# Mutational analysis of an antibody Fv against ribosome-binding factor A

A proline next to an arginine, where a loop runs into a helix, was the most distinctive feature of the site studied here. Proline offers a rigid, greasy surface with little capacity for hydrogen bonding, whereas arginine carries a positive charge, so a binder had to satisfy two different neighbours at once. The target was ribosome-binding factor A from an unclassified member of the Chloroflexota, a small protein that assists maturation of the small ribosomal subunit. The sequence used may be one domain of it.

Target sequence: MPSVARALRLAERIRQEIADLMLRDLADPRFQGLSVTDVRVDREFAFADVYVSAVEANEDRREEMLKALEGARGHVRHELAARIPLRTFPQVRFHWDPTPERAERLESLIDQLKDAGQGTRPAEKNG

The binder was an antibody Fv, a VH and a VL domain, and residues were numbered sequentially along each chain.

Starting design: VH: QVQLQQSGAELVKPGASVKLSCKASGYDLSYYLIQWVKQRPGQGLEWIGEILLSDGYANYNQKFKGKATLTVDTSSSTAYMQLSSLTSEDSAVYYCANARIPSNYWGQGTTLTVSS VL: DVVMTQTPLSLPVSLGDQASISCRSSQSLVTNNGNNYLHWYLQKPGQSPKLLIYKASNRASGVPDRFSGSGSGTDFTLKISRVEAEDLGVYFCSQRLQRPITFGGGTKLEIK

Folding the sequences together gives this model.
């Protein structure tokens, strides 16, 4: 029965398995420094959307990581399917999650605005 | 099951280069990270570097940069390690192994002897 | 680089004895998920290393239950509850948390 509860349980099970799989089992050196920030599965189990981030990634680094992730997508699905028995395992898709970078940028800006009550300028960094 | 078959023993002179091979065969080799490890007689293990069989992306231990060069032939699922400017310090058994855990497999090793 | 220190370097035993091997890392090997990226290998005479224990405490496929691993962070132990002749060889710990991958100096398990 495809339900919200079943999709959430599958997403959590994938979340439990995928960090170890990517960072330690596959161990592609280009994955070093990646974090899995979220996993979402649709109610029909068609797609597993995996959100990743990295602290200190510039745009070139991000492009390299995403290209490596795209190349690994099929293998990641294969390994997850071996660990999580389903009749048909969802297709895996990787997405860059800018939320940690945005949160750090926002916190920096907030600190600068507190200092601007005392002479501060907004942060200019993005990336 | 996966098997890693390494090339045979080598006897070479100082200053020469040698190219060692590691052929992967068996089940599902589509995404394999092959590592290379040096073992001198009666000594421990040193990690040289690693290479991805699918696209040849390589990463080296800083200690072996300039000494070792890793390449792949994706059509034959074969990884290569070239060792250059050989000295007696390079005499060792060299292993290839896949980097995967828990399904970690090692080749049988290739003995390299550098002798004047 | 993460330095891996094994003790003892040589461990003579009688068959049937319990054996214990220590491995210490210069940096913590535990991640935010609570996993310890410390692995144990056995290299029998004339053979290549074979994985014995992974992630500090998990036995690899086909490894008898007389082998156990324990520890977390920087201090790890491999125990063999009843040594058999097939257990003889050199034991290595290895960390796989960060590059370069590093190994302990080895512990030779041998008959008295």
């Amino acid at each position: 029965m495809p339900s919200v509860a079943r999709a959430l349980r599958l997403a959590e099970r994938i979340r439990q398995e995928i960090a170890d799989l990517m960072l330690r089992d596959l161990a592609d050196p280009r994955f070093q420094g990646l974090s899995v920030t979220d996993v979402r599965v649709d109610r029909e189990f068609a797609f597993a959307d995996v959100y990743v981030s990295a602290v200190e990634a510039n745009e070139d680094r991000r492009e390299e990581m995403l290209k490596a992730l795209e190349g690994a997508r099929g293998h990641v699905r294969h390994e997850l399917a071996a660990r999580i028995p389903l009749r048909t395992f969802p297709q895996v898709r990787f997405h860059w999650d800018p939320t940690p970078e945005r949160a750090e940028r926002l916190e920096s800006l907030i600190d600068q605005l507190k200092d601007a009550g005392q002479g501060t300028r907004p942060a200019e960094k993005n990336g | 099951q996966v098997q890693l078959q390494q090339s045979g023993a080598e006897l070479v002179k100082p200053g020469a280069s040698v190219k060692l091979s590691c052929k992967a065969s068996g089940y599902d080799l589509s995404y394999y990270l092959i590592q290379w490890v040096k073992q001198r007689p009666g000594q421990g293990l040193e990690w040289i570097g690693e290479i991805l069989l699918s696209d040849g992306y390589a990463n080296y231990n800083q200690k072996f940069k300039g000494k070792a060069t890793l390449t792949v032939d994706t059509s034959s699922s074969t990884a290569y390690m070239q060792l250059s400017s050989l000295t007696s310090e390079d005499s060792a058994v060299y292993y290839c192994a896949n980097a995967r855990i828990p399904s970690n497999y090692w080749g049988q090793g290739t003995t390299l002897t550098v002798s004047s | 680089d993460v330095v891996m220190t094994q003790t003892p370097l040589s461990l003579p035993v009688s068959l049937g004895d319990q054996a214990s091997i220590s491995c210490r890392s210069s940096q913590s090997l535990v991640t935010n998920n609570g996993n310890n990226y410390l692995h144990w290998y056995l290299q029998k005479p004339g053979q290549s290393p074979k994985l014995l224990i992974y992630k500090a405490s998990n036995r690899a496929s086909g490894v008898p239950d007389r082998f156990s691993g324990s520890g977390s962070g920087t201090d790890f132990t491999l125990k063999i509850s009843r040594v058999e002749a097939e257990d003889l060889g050199v034991y290595f710990c290895s960390q796989r948390l960060q590059r370069p991958i590093t190994f302990g100096g080895g512990t030779k398990l041998e008959i008295k």

The proline and arginine were P29 and R30 of the target. Around them lay the acidic residues D20, D25 and D28, the basic R24, and H75 on a neighbouring helix. In the starting model, VH covered P29, R30 and H75, while VL reached towards D20 and R24. Structures and outcomes alike were computed, not measured: each reported effect rests on how a structure prediction model scored the interface. Each mutation was made on the best design so far, called the template.

## Trial 1: VH R100→K

The first mutation replaced R100, in CDR-H3 of VH, with lysine. The interaction made by the R100→K variant was predicted to lose strength against the template, which was therefore retained. In the template, R100 hydrogen-bonded to H75 of the target. The variant's modelled pose was too uncertain for its new contacts to be read. Lysine keeps the positive charge but has a smaller polar group than arginine, so charge alone was probably not a full substitute at this position.

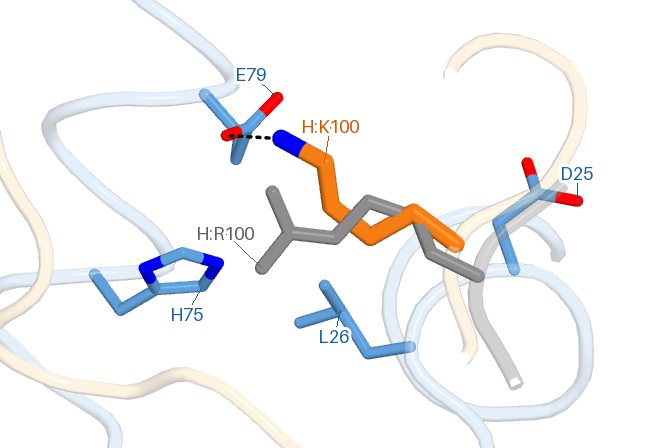
Close-up of VH R100→K, with the old side chain in gray, the new one in orange and target residues D25, L26, H75 and E79 in blue. Throughout, dashed lines are the polar contacts of just the one model drawn; a bond that most other predictions lack is treated as absent in the text.

## Trial 2: VH I101→S

The next mutation exchanged I101, the CDR-H3 neighbour of R100, for serine. The I101→S variant probably bound the target far worse, by the model's estimate, and the template stayed in place. I101 had made no steady contact with the target, and the variant gave no reliable pose. The contacts therefore do not explain the loss. One possibility is an indirect role, since serine replaces a greasy side chain with a small polar one.

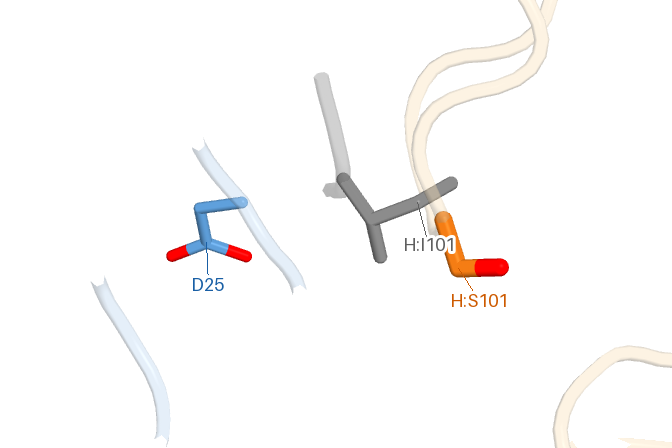
Close-up of VH I101→S, with target residue D25 drawn.

## Trial 3: VH L33→W

L33, in CDR-H1 of VH, was changed to tryptophan. What L33→W did to predicted binding was to leave it about as it was, and the template was not replaced. L33 had packed against A27 and P29 of the target; W33 kept P29 but exchanged A27 for D28. Elsewhere, VH R100 gained packing on H75, while VH E50 lost its packing on P29 and VL K55 came close to the like-charged R83 of the target. These mixed changes may have roughly cancelled out. Both side chains are hydrophobic, which suits the proline surface.

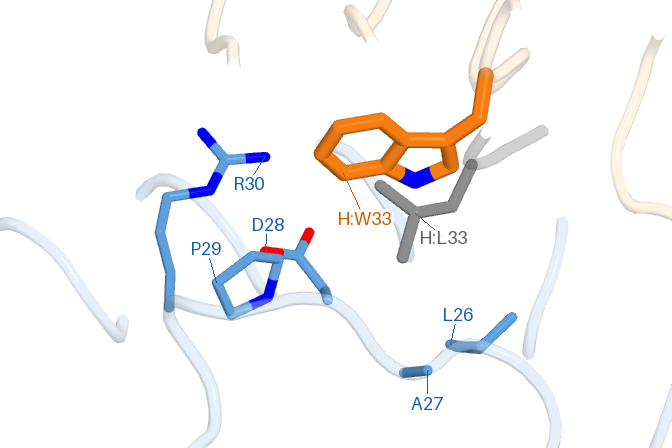
Close-up of VH L33→W, with target residues L26, A27, D28, P29 and R30 drawn.

## Trial 4: VH Y31→N

Y31, also in CDR-H1 of VH, was replaced by asparagine. With Y31→N in this binder, predicted binding to the target went down, and the template was kept. Y31 had packed against L26, D28, A72 and H75 and had hydrogen-bonded to D28, so it touched both the loop and the neighbouring helix of the target. No trustworthy pose was obtained for N31. Asparagine is polar but lacks the aromatic ring, and the loss of that broad packing surface is a likely reason for the decline.

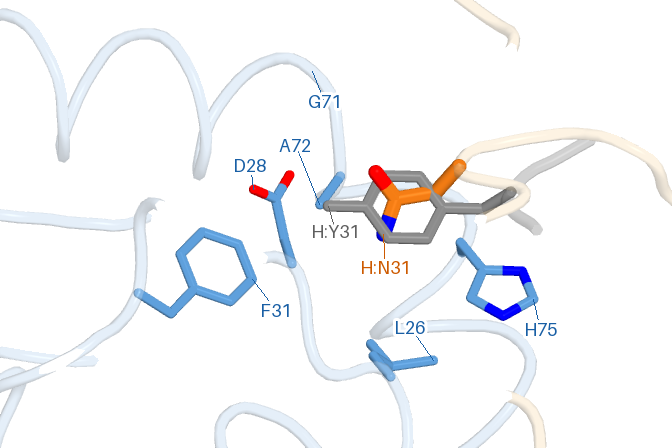
Close-up of VH Y31→N, with target residues L26, D28, F31, G71, A72 and H75 drawn.

## Trial 5: VL N35→S

Here the mutation was in the light chain, where N35 of CDR-L1 became serine. The interaction made by the N35→S variant was predicted to be weaker than the template's, and the template was carried forward unchanged. N35 had made only a marginal contact with D20 of the target, and the pose of S35 could not be trusted. Serine is polar too, but shorter, and may have been less able to reach the aspartate. With so slight a contact to begin with, this explanation remains tentative.

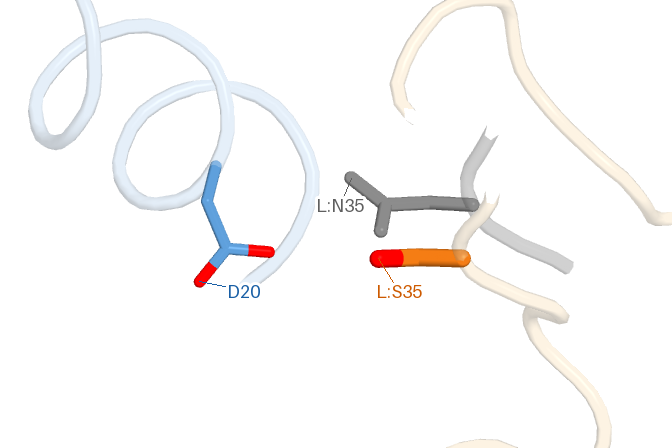
Close-up of VL N35→S, with target residue D20 drawn.

## Trial 6: VH E50→K

E50, in CDR-H2 of VH, was changed to lysine, reversing its charge. The E50→K variant probably bound far worse, according to the prediction, so the template was retained. E50 had packed against P29 of the target, and its replacement had no dependable pose. Since the recorded contact was packing against an uncharged proline, the contacts do not show why the change was so costly. The reversed charge may have disturbed the surroundings.

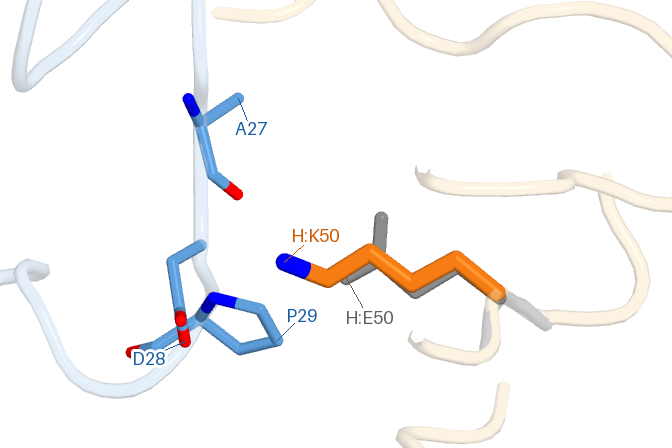
Close-up of VH E50→K, the variant laid onto the earlier design's pose, with target residues A27, D28 and P29 drawn.

## Trial 7: VH D55→V

D55, another CDR-H2 residue of VH, was replaced by valine. What D55→V did to predicted binding was to weaken it greatly, and the template was not changed. D55 had formed a salt bridge with R30 of the target. The variant was not modelled with enough confidence to show what V55 did instead. Valine is uncharged and cannot form a salt bridge, so the arginine probably lost its charged partner.

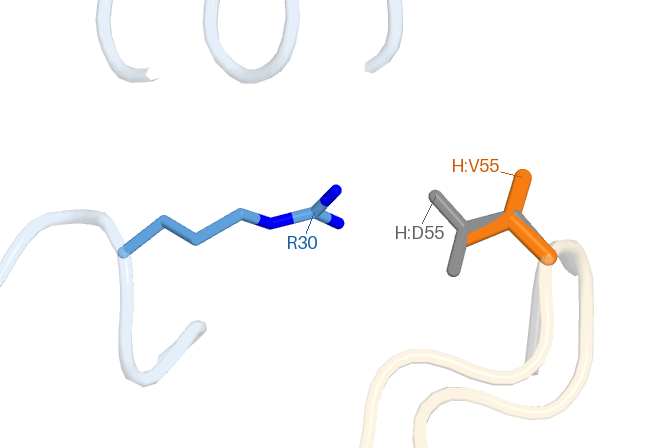
Close-up of VH D55→V, the variant laid onto the earlier design's pose, with target residue R30 drawn.

## Trial 8: VH Y57→M

Y57, on the same CDR-H2 loop, was changed to methionine. With Y57→M introduced, binding was predicted to go down by a large margin, and the template remained the same. Y57 had packed against both P29 and R30 of the target, but the contacts of M57 could not be established from its uncertain pose. Methionine is hydrophobic yet lacks an aromatic ring. The result suggests that greasiness alone did not replace what tyrosine supplied beside the proline and arginine.

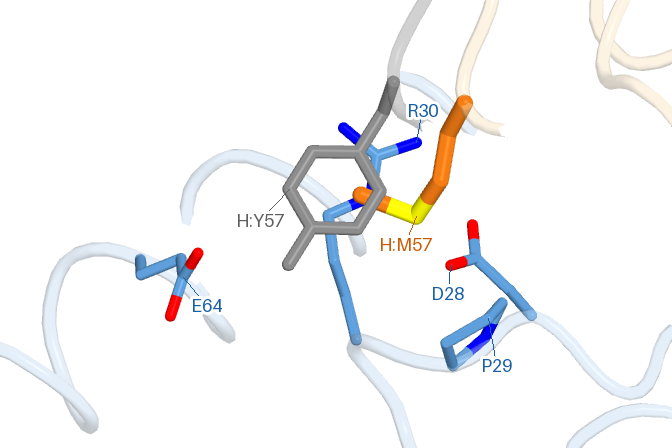
Close-up of VH Y57→M, with target residues D28, P29, R30 and E64 drawn.

## Trial 9: VL Y37→D

In CDR-L1 of VL, Y37 was replaced by aspartate. The interaction made by the Y37→D variant was predicted to lose much of its strength against the template, which was kept. Y37 had hydrogen-bonded to D20 and packed against R24 of the target. No firm pose emerged for D37. The mutation removed an aromatic ring and placed a negative charge where the tyrosine had met an acidic residue, so repulsion from D20 is a plausible cause.

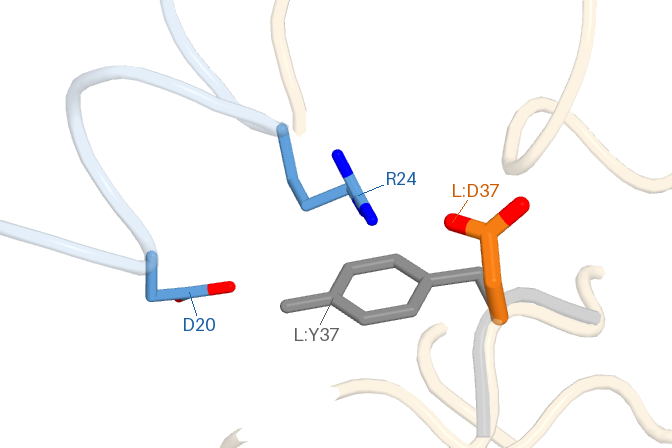
Close-up of VL Y37→D, the variant laid onto the earlier design's pose, with target residues D20 and R24 drawn.

## Trial 10: VL R96→K

R96, in CDR-L3 of VL, was changed to lysine. The R96→K variant probably bound the target better, by the model's estimate, and it became the new template. Before and after the mutation, the residue made only a marginal contact with R24 of the target. Both side chains are positively charged, and neither has an obvious charge match with that arginine. The recorded contacts therefore leave the improvement unexplained.

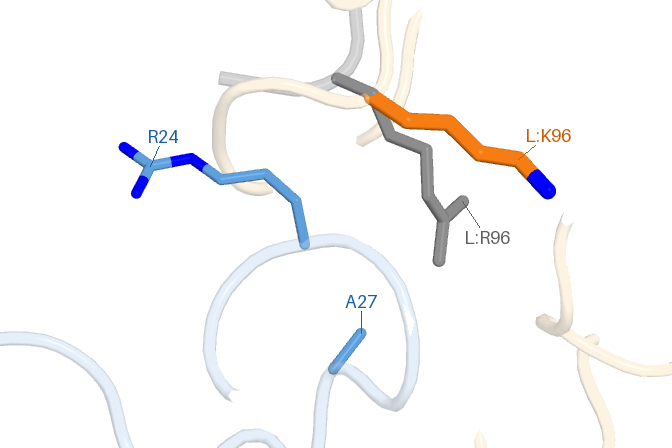
Close-up of VL R96→K, with target residues R24 and A27 drawn.

## Trial 11: VH L52→G

With VL K96 now in the template, L52 in CDR-H2 of VH was replaced by glycine. What L52→G did to predicted binding was to weaken it severely, and the template carrying K96 was retained. L52 had only grazed D28 and R30 of the target, and G52 was not placed with confidence. The direct contacts seem too slight to account for the loss. Glycine has no side chain and is more flexible, so the loop may have lost support.

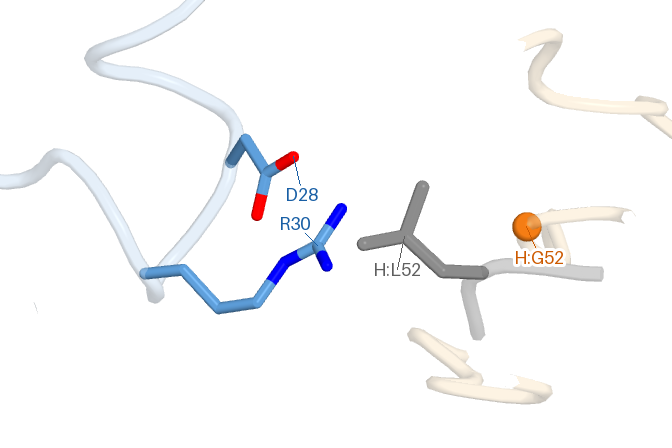
Close-up of VH L52→G, with target residues D28 and R30 drawn.

## Trial 12: VH N59→Y

N59, further along CDR-H2 of VH, was changed to tyrosine. With N59→Y in the binder, predicted binding to the target went up by a large margin, and the variant, which also carried VL K96, became the template. N59 had packed against P29 alone. Y59 kept that contact and added packing against Q32 of the target, while VH E50 lost its own packing on P29. The larger aromatic side chain probably covered more of the surface, outweighing the contact lost at E50.

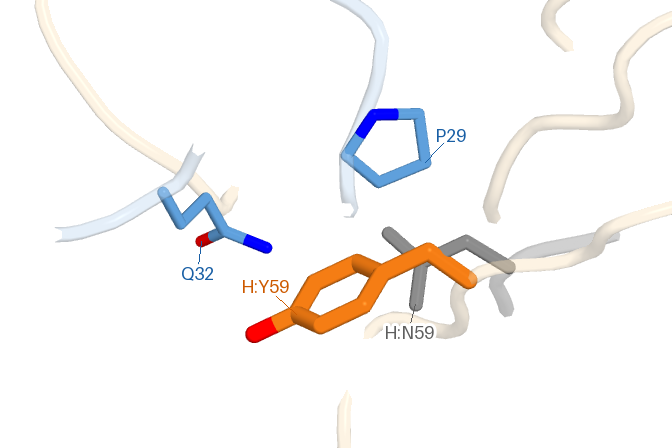
Close-up of VH N59→Y, with target residues P29 and Q32 drawn.

## Trial 13: VL N35→H

Position 35 in CDR-L1 of VL was revisited, this time with histidine in place of asparagine. The interaction made by the N35→H variant was predicted to be far weaker than the template's, and the template was unchanged. In this template, N35 hydrogen-bonded to D20 of the target; H35 made only a fleeting contact there. The neighbouring VL Y37 also lost its hydrogen bond to D25. The bulkier histidine ring probably fitted less well beside D20 than the compact amide of asparagine.

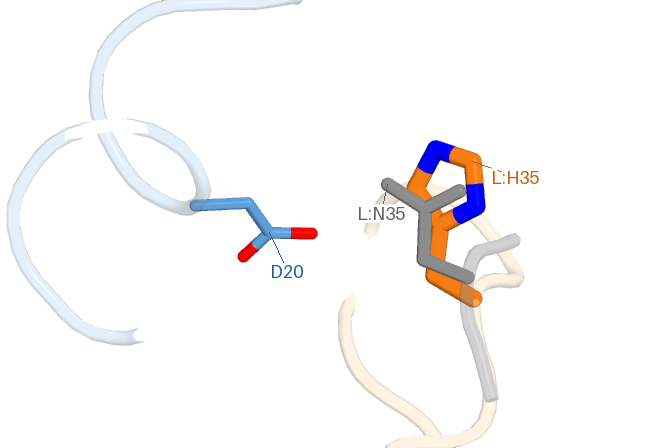
Close-up of VL N35→H, with target residue D20 drawn.

## Trial 14: VH Y59→D

The tyrosine at position 59 of VH, in CDR-H2, was exchanged for aspartate. The Y59→D variant probably bound worse, as far as the prediction could tell, and the template kept its tyrosine. Y59 had packed against P29 and Q32 of the target. D59 still packed against P29 and formed a hydrogen bond to Q32, so contact with both residues survived in a different form. The small, charged side chain presumably could not make up for the lost aromatic surface.

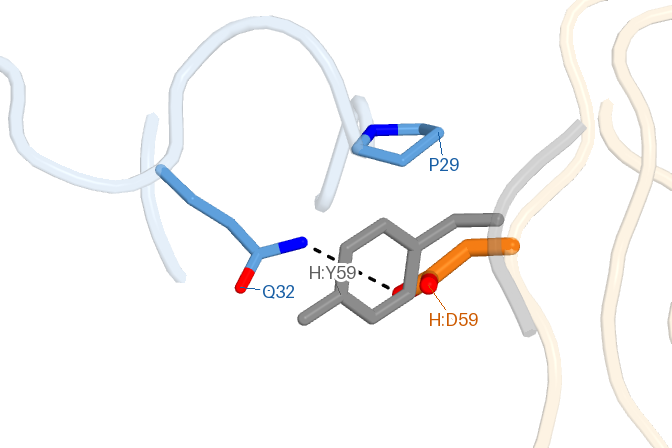
Close-up of VH Y59→D, with target residues P29 and Q32 drawn.

## Trial 15: VL R99→W

R99, in CDR-L3 of VL, was replaced by tryptophan. What R99→W did to predicted binding was to weaken it, and the template was retained. R99 had hydrogen-bonded to the backbone of A27 and packed against P29 and Q32 of the target. W99 packed against A27, D28, P29 and Q32 but lost the hydrogen bond. VH L33, VH R100 and VL N33 gained packing on D28, H75 and D20 respectively, whereas VH Y57 lost its packing on P29 and VH Y59 its packing on Q32. The added packing apparently did not compensate for these losses.

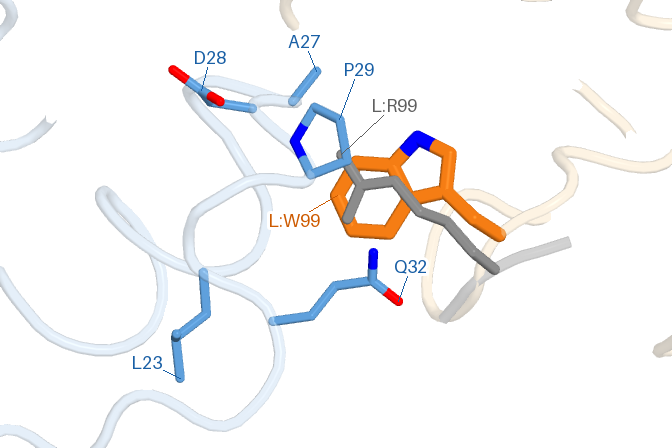
Close-up of VL R99→W, with target residues L23, A27, D28, P29 and Q32 drawn.

## Trial 16: VH Y59→H

The same VH position, 59 in CDR-H2, was tested with histidine in place of tyrosine. With Y59→H, predicted binding to the target went down by a large margin, and the template again kept Y59. The tyrosine had packed against P29 and Q32; H59 kept only the packing on P29. Histidine is also aromatic, but its ring is smaller and more polar, which may be why contact with Q32 was lost.

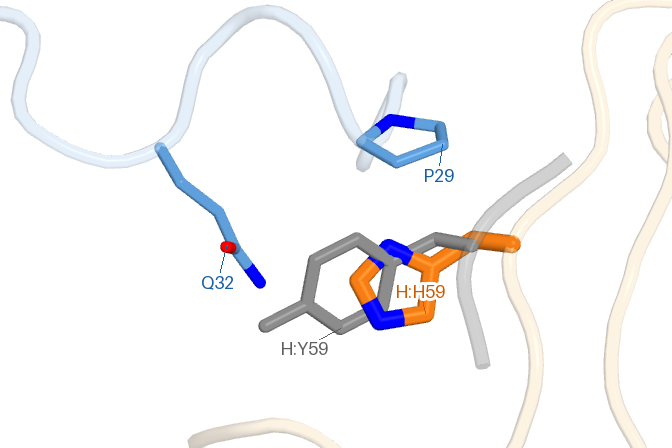
Close-up of VH Y59→H, with target residues P29 and Q32 drawn.

## The final design

The best design overall was the template established in trial 12, which differed from the start by VL R96→K and VH N59→Y. It was predicted to bind far better than the starting design, although its modelled interface was only moderately confident.

Final design: VH: QVQLQQSGAELVKPGASVKLSCKASGYDLSYYLIQWVKQRPGQGLEWIGEILLSDGYAYYNQKFKGKATLTVDTSSSTAYMQLSSLTSEDSAVYYCANARIPSNYWGQGTTLTVSS VL: DVVMTQTPLSLPVSLGDQASISCRSSQSLVTNNGNNYLHWYLQKPGQSPKLLIYKASNRASGVPDRFSGSGSGTDFTLKISRVEAEDLGVYFCSQKLQRPITFGGGTKLEIK

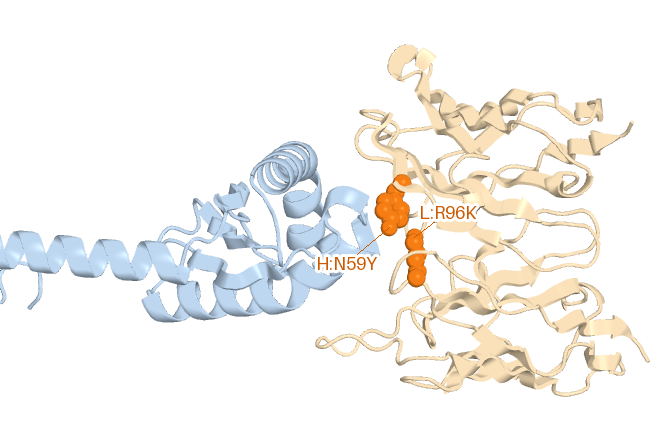
The whole final complex, with the target in pale blue, the binder in pale orange and the side chains that differ from the start as orange spheres.

## What this target wants from a binder

The predictions favoured aromatic side chains from VH against the proline surface. Y57 packed on P29 and R30, and Y59 on P29 and Q32. Methionine at 57 and asparagine, aspartate or histidine at 59 were all predicted to be inferior. Position 33 was more tolerant, since leucine and tryptophan scored about equally.

Charge had to be matched locally. An acidic residue at VH 55 suited R30, and its loss to valine was predicted to be very costly. At VH 50, lysine was strongly disfavoured, although the contacts did not show why. The packing of E50 on P29 appeared dispensable, because it was absent from the final model.

Towards H75, the predictions favoured arginine over lysine at VH 100 and tyrosine over asparagine at VH 31. Near the acidic patch of D20 and D25, VL was best served by N35 and Y37; serine or histidine at 35 and aspartate at 37 were predicted to do worse. In the final model, VL K55 also formed a salt bridge with D25, but that position was never varied. At VL 99, arginine, which could hydrogen-bond to the backbone of A27, was preferred to tryptophan despite the latter's wider packing.

Weak contact did not mean that a position was unimportant. Serine at VH 101 and glycine at VH 52 were both predicted to be very damaging, so the greasy residues there are best left alone. Lysine at VL 96 was favoured over arginine for reasons the contacts did not reveal, and that preference should be carried to other designs with caution.